# Reviewing a helical minibinder against a HigA antidote protein

The site on the HigA-family addiction module antidote protein from Acetobacter orientalis posed a mixed chemical problem. Its helices placed leucines, a valine and aromatic rings close to acidic and amide side chains, with a histidine-rich loop at the edge. A binder had to cover the greasy surface without depriving the polar groups of partners.

Target sequence: MLSNPRPTSTLTRHHHNPTHPGTLLREDVLPAYGATEANVAAQLGIKAQTLAGILAARQPVTPAIAARLGILFGNGPALWLGLQAQYDRVQYTQATD

Starting binder, 63 residues: QASSSKSKKKAIKRLMKILARAFEAAAGDDDDEDELDLDINKDELIDIAVSIFREALKEIRAQ

A model of the two together, with the target as the first chain:
């Protein structure tokens, strides 16, 4: 009785598992448009490595990138920023004053 | 009737413009623009917008 199972992800609920904006890009947007990572990175004005990090949910979408995504896909920056903020809020659930 | 994916892509662009305007209204300036009684939470609006966006994208991919 020395060890308990680790309840590491008990907070992972279906409703509170927001999607990183890069995941949305990788799984839904790029396949739907038939767009390559290289072409998208060029249009965003970022390095392909930076885009790859975003697509892997390892790097955040910055406001500058969100603005360019909004122009590129025609849906404005607010969706991309909102997804990033939701994702960040879940990652940083501990609030400090 | 349109028989090509071009019509679906145009419809999706239109939906994305509508979503962008909805986000501007909800995210926006609660100064003079609107007194929103609707209590639309930004998180709820984001979830709805993502769902609509994914539905539209699935239509393109299902081609």
């Amino acid at each position: 009785m020395l060890s308990n199972p680790r309840p590491t992800s008990t907070l992972t609920r279906h409703h509170h598992n927001p999607t990183h904006p890069g995941t949305l890009l990788r799984e839904d947007v790029l396949p739907a448009y038939g767009a390559t990572e290289a072409n998208v990175a060029a249009q965003l004005g970022i390095k392909a490595q930076t885009l790859a990090g975003i697509l892997a949910a390892r790097q955040p979408v910055t406001p500058a990138i969100a603005a360019r995504l909004g122009i590129l896909f025609g849906n404005g920056p607010a969706l991309w920023l909102g997804l990033q903020a939701q994702y960040d809020r879940v990652q940083y659930t501990q609030a400090t004053d | 009737q349109a028989s090509s994916s071009k019509s679906k892509k145009k419809a999706i662009k239109r939906l994305m413009k509508i979503l962008a305007r909805a986000f501007e209204a909800a995210a926006g300036d609660d100064d003079d623009e609107d007194e929103l009684d609707l209590d639309i939470n930004k998180d709820e609006l984001i979830d709805i917008a993502v769902s609509i966006f994914r539905e539209a994208l699935k239509e393109i991919r299902a081609q």

All structures and outcomes here were computed, so they are predictions of binding and not measurements.

The starting binder used two helices. On the first, Met16 touched target Asn75 and Phe23 lay against target Ala78 and Leu79. The second ran from Asp43, paired with target Arg89, past Phe53 on the hydrophobic surface, to Arg61 beside target Pro31 and Ala32.

## Target Asp28 and the binder's first helix

Arg54Lys left predicted binding unchanged. The binder's arginine had formed a salt bridge with target Asp28 and a hydrogen bond to target Thr19. Lysine made neither, but still rested against target Leu24 and Asp28. Keeping a long, positive side chain was apparently enough in this pose, and arginine stayed.

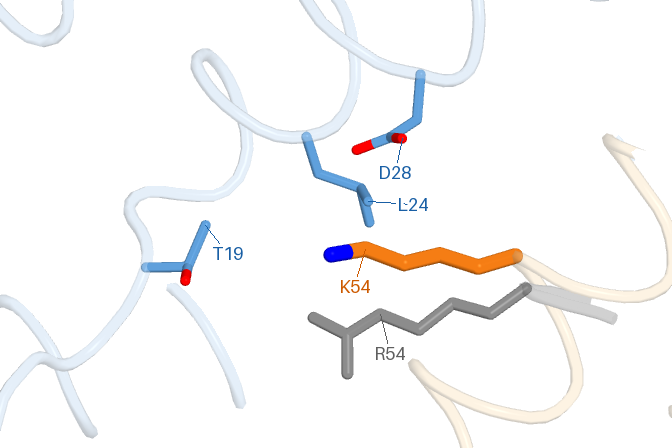
Arg54Lys beside target Thr19, Leu24 and Asp28, with the old side chain gray, the new one orange and target residues blue, as in all close-ups. Throughout, dashed lines are the polar contacts of just the one model drawn; the text counts only contacts that most of the models share.

With Ile12Val, predicted binding improved greatly. Isoleucine had made no steady contact, whereas valine, one methylene smaller, met target Ala32 and Tyr33. The pose shifted: binder Lys9 and Lys13 reached Tyr33, and Lys13 also reached target Phe73, while binder Ile46 and Val50 left target Leu83. The smaller branch probably let the first helix seat better. This mutant became the best design so far.

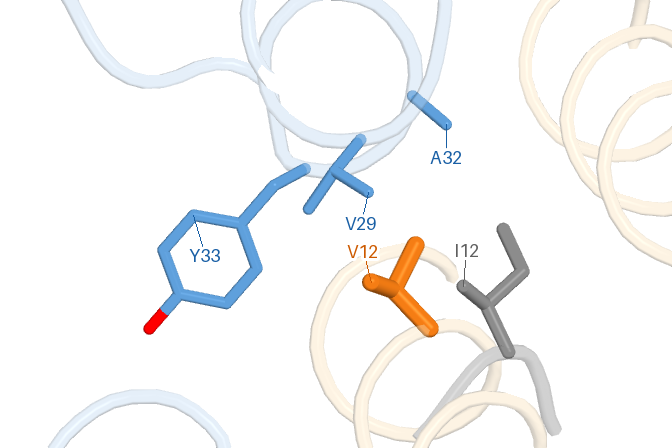
Ile12Val near target Val29, Ala32 and Tyr33, with the old binder laid onto the new pose.

Phe23His improved predicted binding again and was carried forward. Phenylalanine had covered target Ala78, Leu79 and Gly82, and histidine kept Leu79 and Gly82. The contacts did not explain the gain, though a smaller, polar ring may suit a partly exposed position.

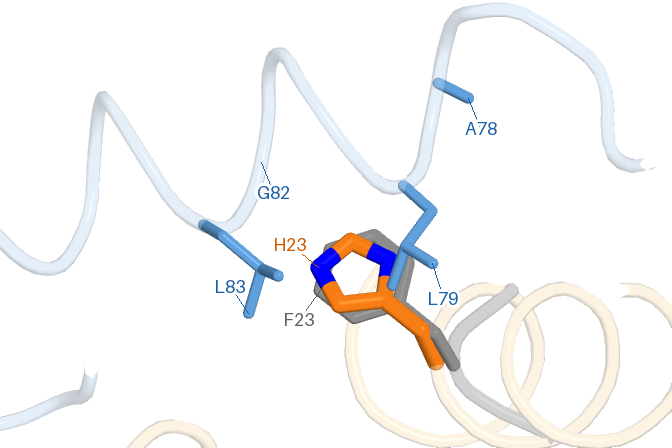
Phe23His against target Ala78, Leu79, Gly82 and Leu83.

## Around target Gln86, Asn75 and Ala32

Asp47Asn made no difference to predicted binding and was not kept. The binder's amide preserved the hydrogen bond to target Gln86 but lost the acid's contact with target His16. A negative charge therefore seemed unnecessary for this pairing.

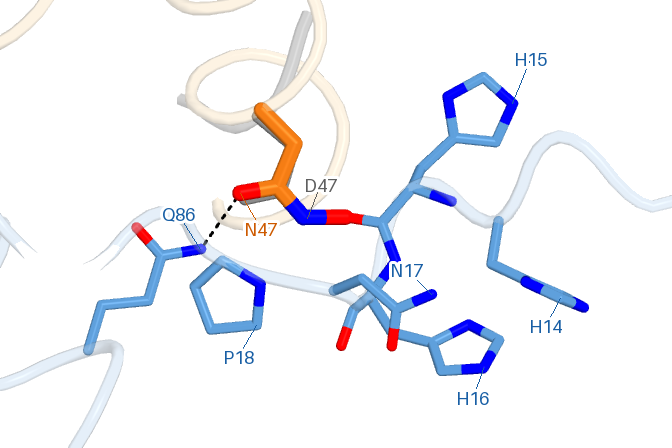
Asp47Asn near target Gln86 and the loop from His14 to Pro18.

Predicted binding was reduced by Met16Leu/Lys17Arg/Lys58Arg/Arg61Leu. Binder Leu16 kept methionine's contacts with target Val29, Asn75 and Trp80 and added Phe73. Arg17 hydrogen-bonded to the backbone of target Gly74, which lysine had only rested on, and Leu61 still covered target Pro31 and Ala32. However, Arg58 lost lysine's salt bridge with target Asp28, and binder Ile60 left Ala32. Those losses may have outweighed the gains, but no single change could be blamed.

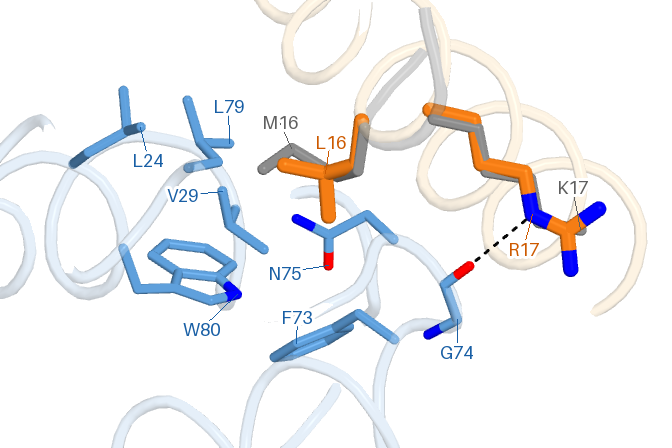
Met16Leu and Lys17Arg near target Val29, Phe73, Gly74, Asn75 and Trp80.

Leu19Ile/Glu44Asp/Asp47Glu/Arg54Leu reduced predicted binding sharply, leaving no reliable pose. Binder Leu19 had lain on target Leu79, Glu44 had grazed target His14, and Asp47 had bonded to target Gln86. Arg54 by now formed salt bridges with both target Glu27 and Asp28. Leucine cannot do that, making it a plausible but unisolated cause.

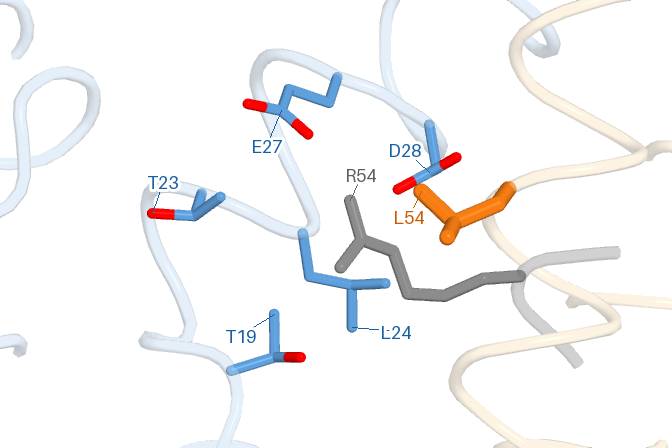
Arg54Leu near target Thr19, Leu24, Glu27 and Asp28, with the mutant laid onto the earlier pose.

After Ala20Thr, predicted binding was about the same. Alanine had only brushed target Asn75 and Leu79. Threonine hydrogen-bonded to the first and packed against the second, and binder Lys17 also met Asn75. A side chain with both a hydroxyl and a methyl suited these neighbours, but brought no clear gain and was set aside.

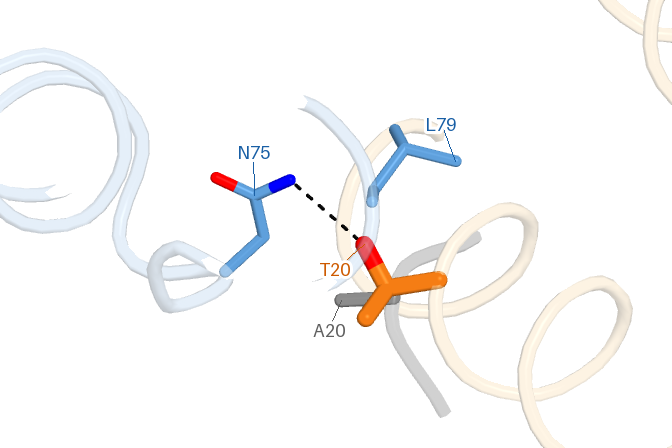
Ala20Thr beside target Asn75 and Leu79.

The reversal Val12Ile greatly reduced predicted binding. Isoleucine reached target Ala32 and Tyr33 just as valine had, but elsewhere binder Lys13 left target Phe73, Lys58 lost its salt bridge to Asp28, and Ile60 left Ala32. New contacts from binder Met16 and Phe53 did not compensate. The extra methylene appeared to disturb the seating of both helices, so valine stayed.

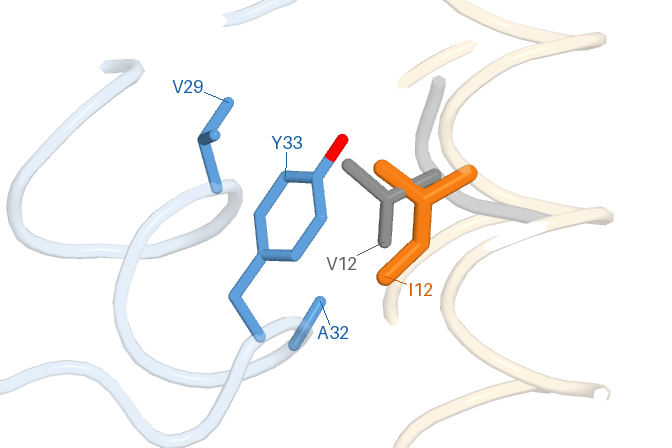
Val12Ile against target Val29, Ala32 and Tyr33.

Lys8Val/Lys17Ser/Ala20Tyr/Asp43Gly also brought a large reduction in predicted binding, and no pose could be trusted. Binder Lys8 had grazed target Ala32, and Lys17 had touched Gly74. Tyrosine added considerable bulk beside target Asn75 and Leu79. Glycine, a poor helix former, removed the acid that had paired with target Arg89 next to a backbone hydrogen bond to Gln86. Any of these changes could have contributed.

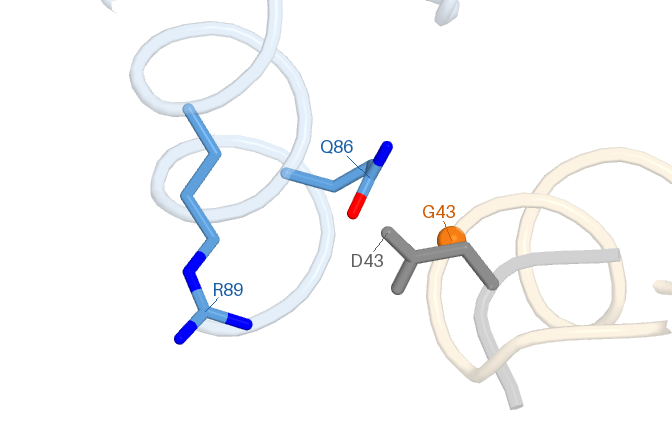
Asp43Gly beside target Gln86 and Arg89.

## The acidic patch and the edges of the site

On its own, Arg54Leu reduced predicted binding heavily. Leucine still packed against target Leu24 and Asp28, but the salt bridges to Glu27 and Asp28 and the hydrogen bond to Thr19 were gone. Binder Lys58 and Ile60 lost their contacts too. Given that lysine had been tolerated in the earlier pose, this patch seemed to need a positive charge as well as a hydrocarbon stem.

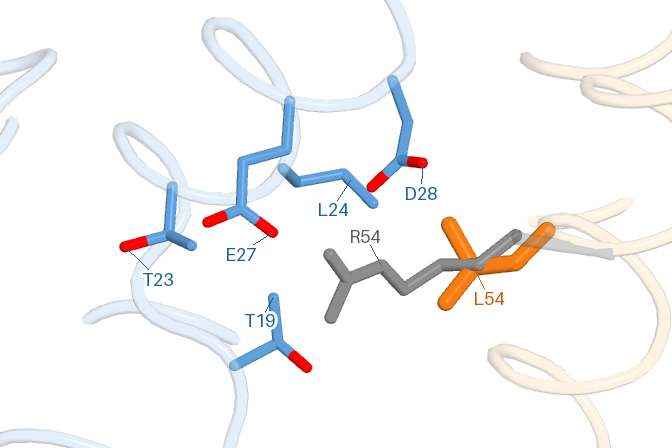
Arg54Leu among target Thr19, Thr23, Leu24, Glu27 and Asp28.

Predicted binding dropped with Ile60Tyr. The binder's isoleucine had rested on target Ala32, while tyrosine found no lasting contact, and the bridge from binder Lys58 to target Asp28 was lost. The ring was probably a poor fit for so small a surface. Binder Phe53 gained target Leu24 and Val29, but that did not make up the difference.

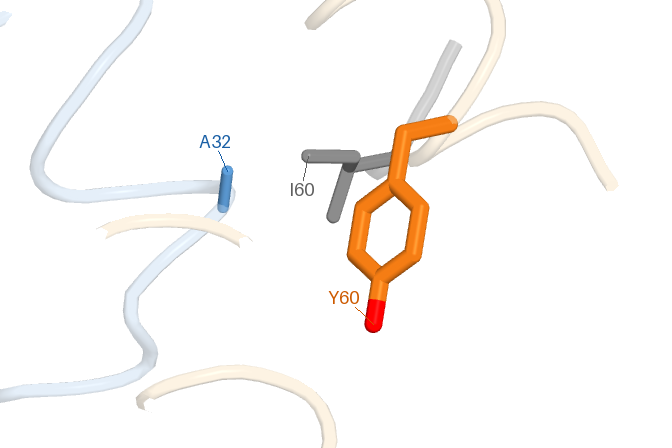
Ile60Tyr near target Ala32.

Lys17Leu left predicted binding where it was, and lysine was retained. It had packed on target Gly74, whereas leucine only skimmed Gly74 and Asn75. Neither the charge nor that contact seemed important.

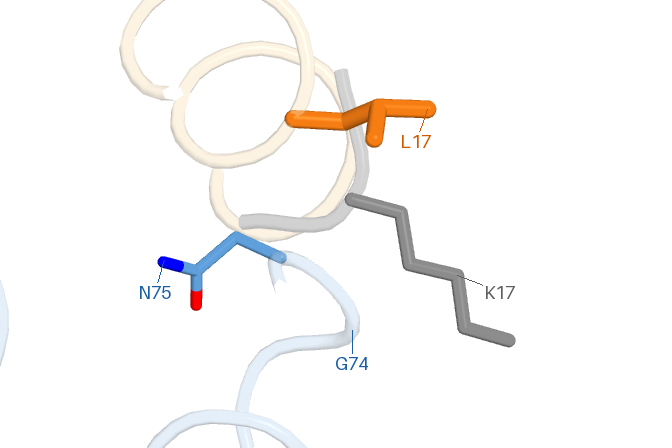
Lys17Leu near target Gly74 and Asn75.

For Lys17Glu/Ala20Pro/Asp47Lys/Arg54Lys, predicted binding was far lower and no dependable pose emerged. The changes reversed the binder's charge beside target Gly74 and at the hydrogen bond to Gln86, and replaced the arginine at Glu27 and Asp28. Proline, which lacks a backbone amide hydrogen, may also have distorted the first helix near target Asn75. These effects could not be separated.

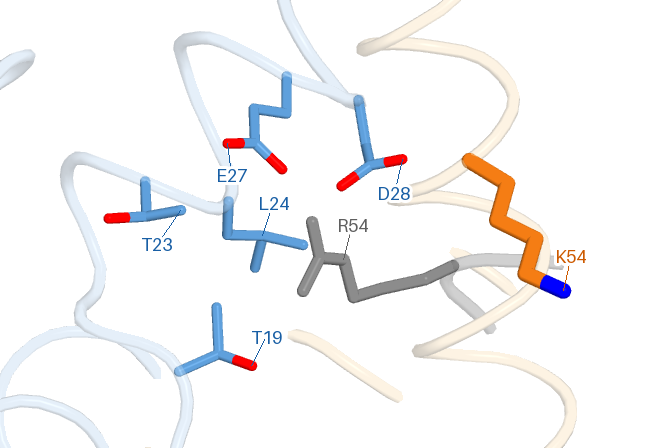
Arg54Lys near target Thr19, Leu24, Glu27 and Asp28, with the mutant laid onto the earlier pose.

Ala20His/Leu57Asn/Lys58Arg/Arg61Trp likewise reduced predicted binding severely, with no credible placement of the binder. Leu57 had packed on target Asp28 and Val29, a role poorly suited to a short polar amide. Rings replaced the alanine near target Asn75 and the arginine on Pro31 and Ala32, and the lysine paired with Asp28 was exchanged. Lost packing or crowding could each have been responsible.

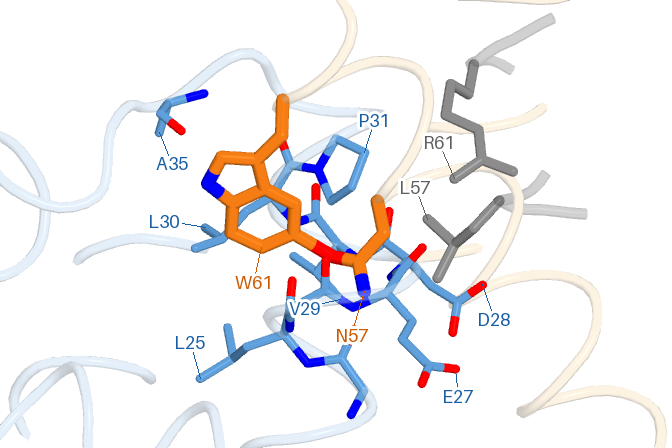
Leu57Asn and Arg61Trp near target Asp28, Val29 and Pro31, with the mutant laid onto the earlier pose.

Lys8Leu alone caused a large reduction in predicted binding and left the pose undefined. The binder's lysine had made only glancing contact with target Ala32, so the contacts offered no explanation. An exposed leucine might have favoured other arrangements of the helices, but that remained a guess.

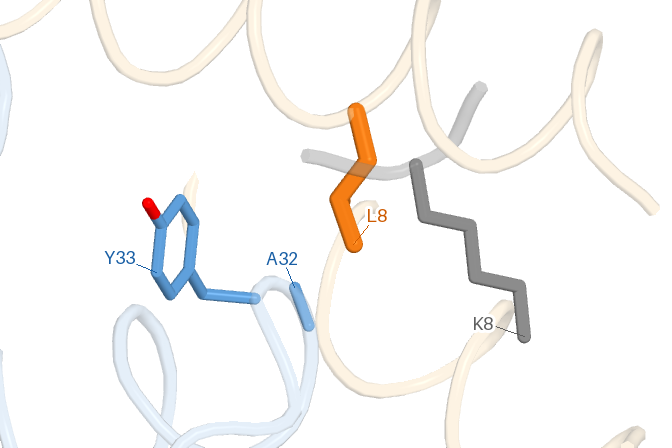
Lys8Leu near target Ala32 and Tyr33, with the mutant laid onto the earlier pose.

## The histidine loop and the binder's second helix

Predicted binding was unchanged by Glu44Thr, which was not adopted. Glutamate had grazed target His14, and threonine touched His15 instead. This edge of the interface seemed to ask little of the binder's side chain.

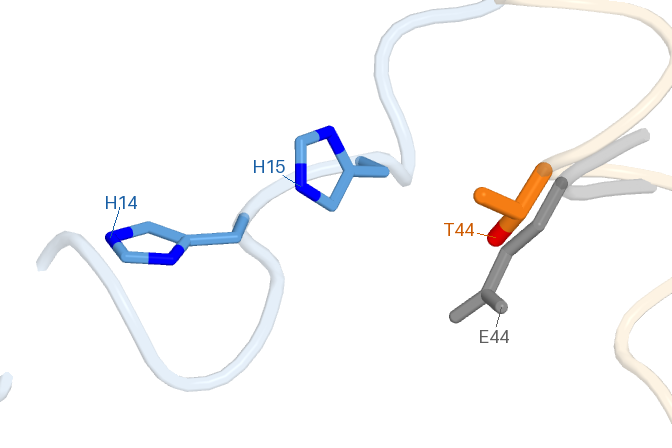
Glu44Thr beside target His14 and His15.

Val12Tyr/Lys17Met/Arg54Thr/Leu57Val reduced predicted binding steeply, and the binder had no convincing pose. Besides replacing the lysine at target Gly74, it put a large ring at Ala32 and Tyr33, removed the charge facing Glu27 and Asp28, and shortened the side chain on Val29. The single mutants at binder positions 12 and 54 made those changes likely suspects.

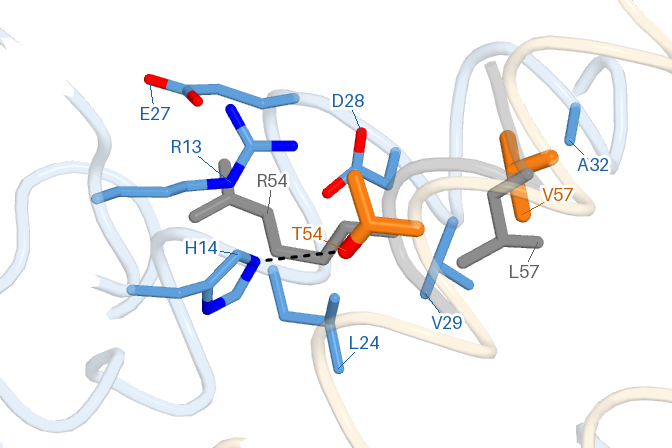
Arg54Thr and Leu57Val near target Leu24, Glu27, Asp28, Val29 and Ala32.

Ala20Thr/Asp47Asn/Ser51Asp/Arg61Ala improved predicted binding and became the best design so far. Binder Thr20 again bonded to target Asn75 and packed on Leu79, Lys17 gained Asn75, and Asn47 kept the bond to Gln86. Asp51, like serine before it, had no steady partner, while Ala61 preserved arginine's contacts with target Pro31 and Ala32. Thr20 and Asn47 had each been neutral alone, so the gain could have come from the other changes or from the combination.

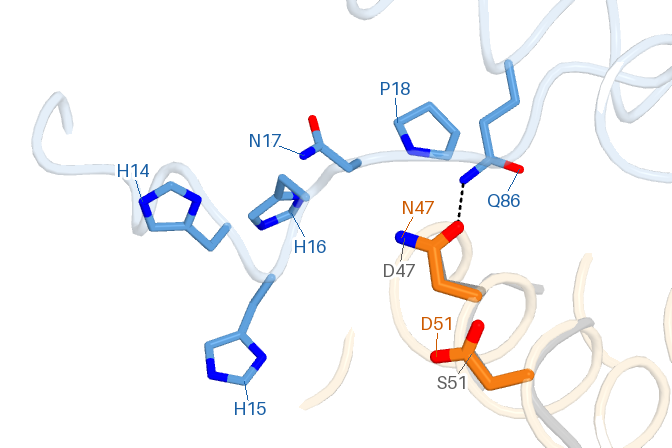
Asp47Asn and Ser51Asp near target Gln86 and the loop from His14 to Pro18.

Against that design, Ile46Leu/Leu57Ile/Ile60Val/Ala61Gln reduced predicted binding and was dropped. Binder Leu46 added target Leu83 to its contact with Gln86, and Gln61 stayed on Pro31 and Ala32. But Ile57 lost target Val29, and Val60 scarcely reached Ala32. On the first helix, binder Met16 also left Val29, and Lys17 left Gly74 and Asn75. Even conservative swaps, taken together, appeared to loosen the fit.

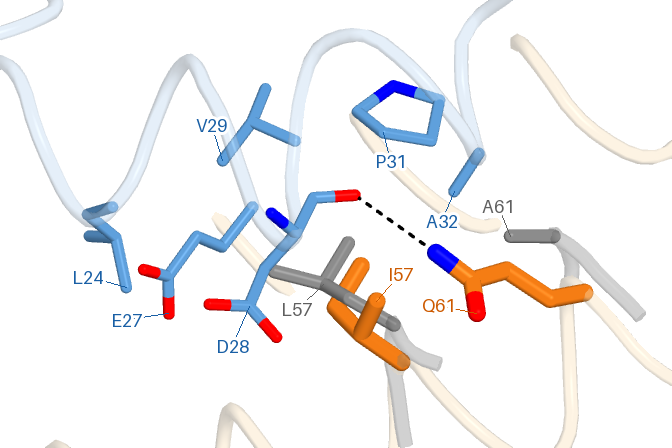
Leu57Ile and Ala61Gln near target Asp28, Val29, Pro31 and Ala32.

## What the target asked of a binder

The best design overall carried Ile12Val/Ala20Thr/Phe23His/Asp47Asn/Ser51Asp/Arg61Ala. Its predicted binding was greatly improved over the start, and its interface was modelled with confidence.

Final sequence: QASSSKSKKKAVKRLMKILTRAHEAAAGDDDDEDELDLDINKDELINIAVDIFREALKEIAAQ

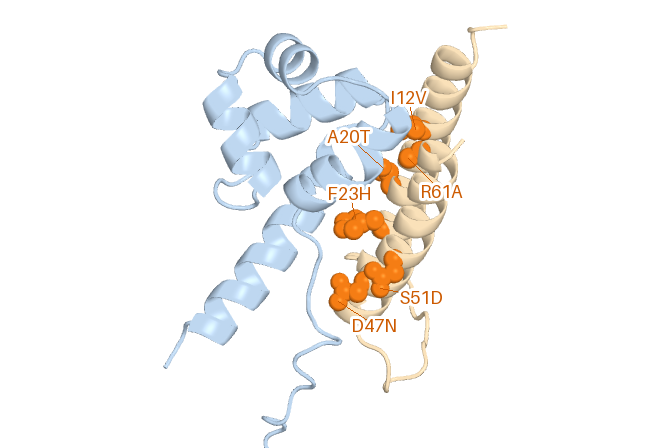
The final complex, with the target pale blue, the binder pale orange and the side chains that differ from the start as orange spheres.

On the binder's first helix, the predictions favoured a small branched valine at position 12 against target Ala32 and Tyr33, and histidine over phenylalanine at 23, by Leu79 and Gly82. Binder Lys9 and Lys13 lay on target Tyr33, Met16 on Val29 and Trp80, and Leu19 on Leu79, though none was varied alone. Position 20 accommodated threonine, while 17 tolerated leucine.

On the second helix, they favoured a long positive side chain at 54 facing target Glu27 and Asp28, supported by Lys58. Aliphatic Leu57 and Ile60 covered target Val29 and Ala32, with alanine sufficient at 61. Binder Asp43 paired with target Arg89, and either aspartate or asparagine at 47 could hydrogen-bond to Gln86.

The predictions argued against extra bulk at binder position 12, loss of the charge at 54, tyrosine at 60 and leucine in place of Lys8. Added hydrophobic contact was no guide by itself, since binder Phe53 reached target Leu24 only in mutants of the shifted pose whose predicted binding fell. The favoured designs kept both helices seated, with Val12 on Ala32 and Tyr33 and the salt bridges to the target's acidic patch intact.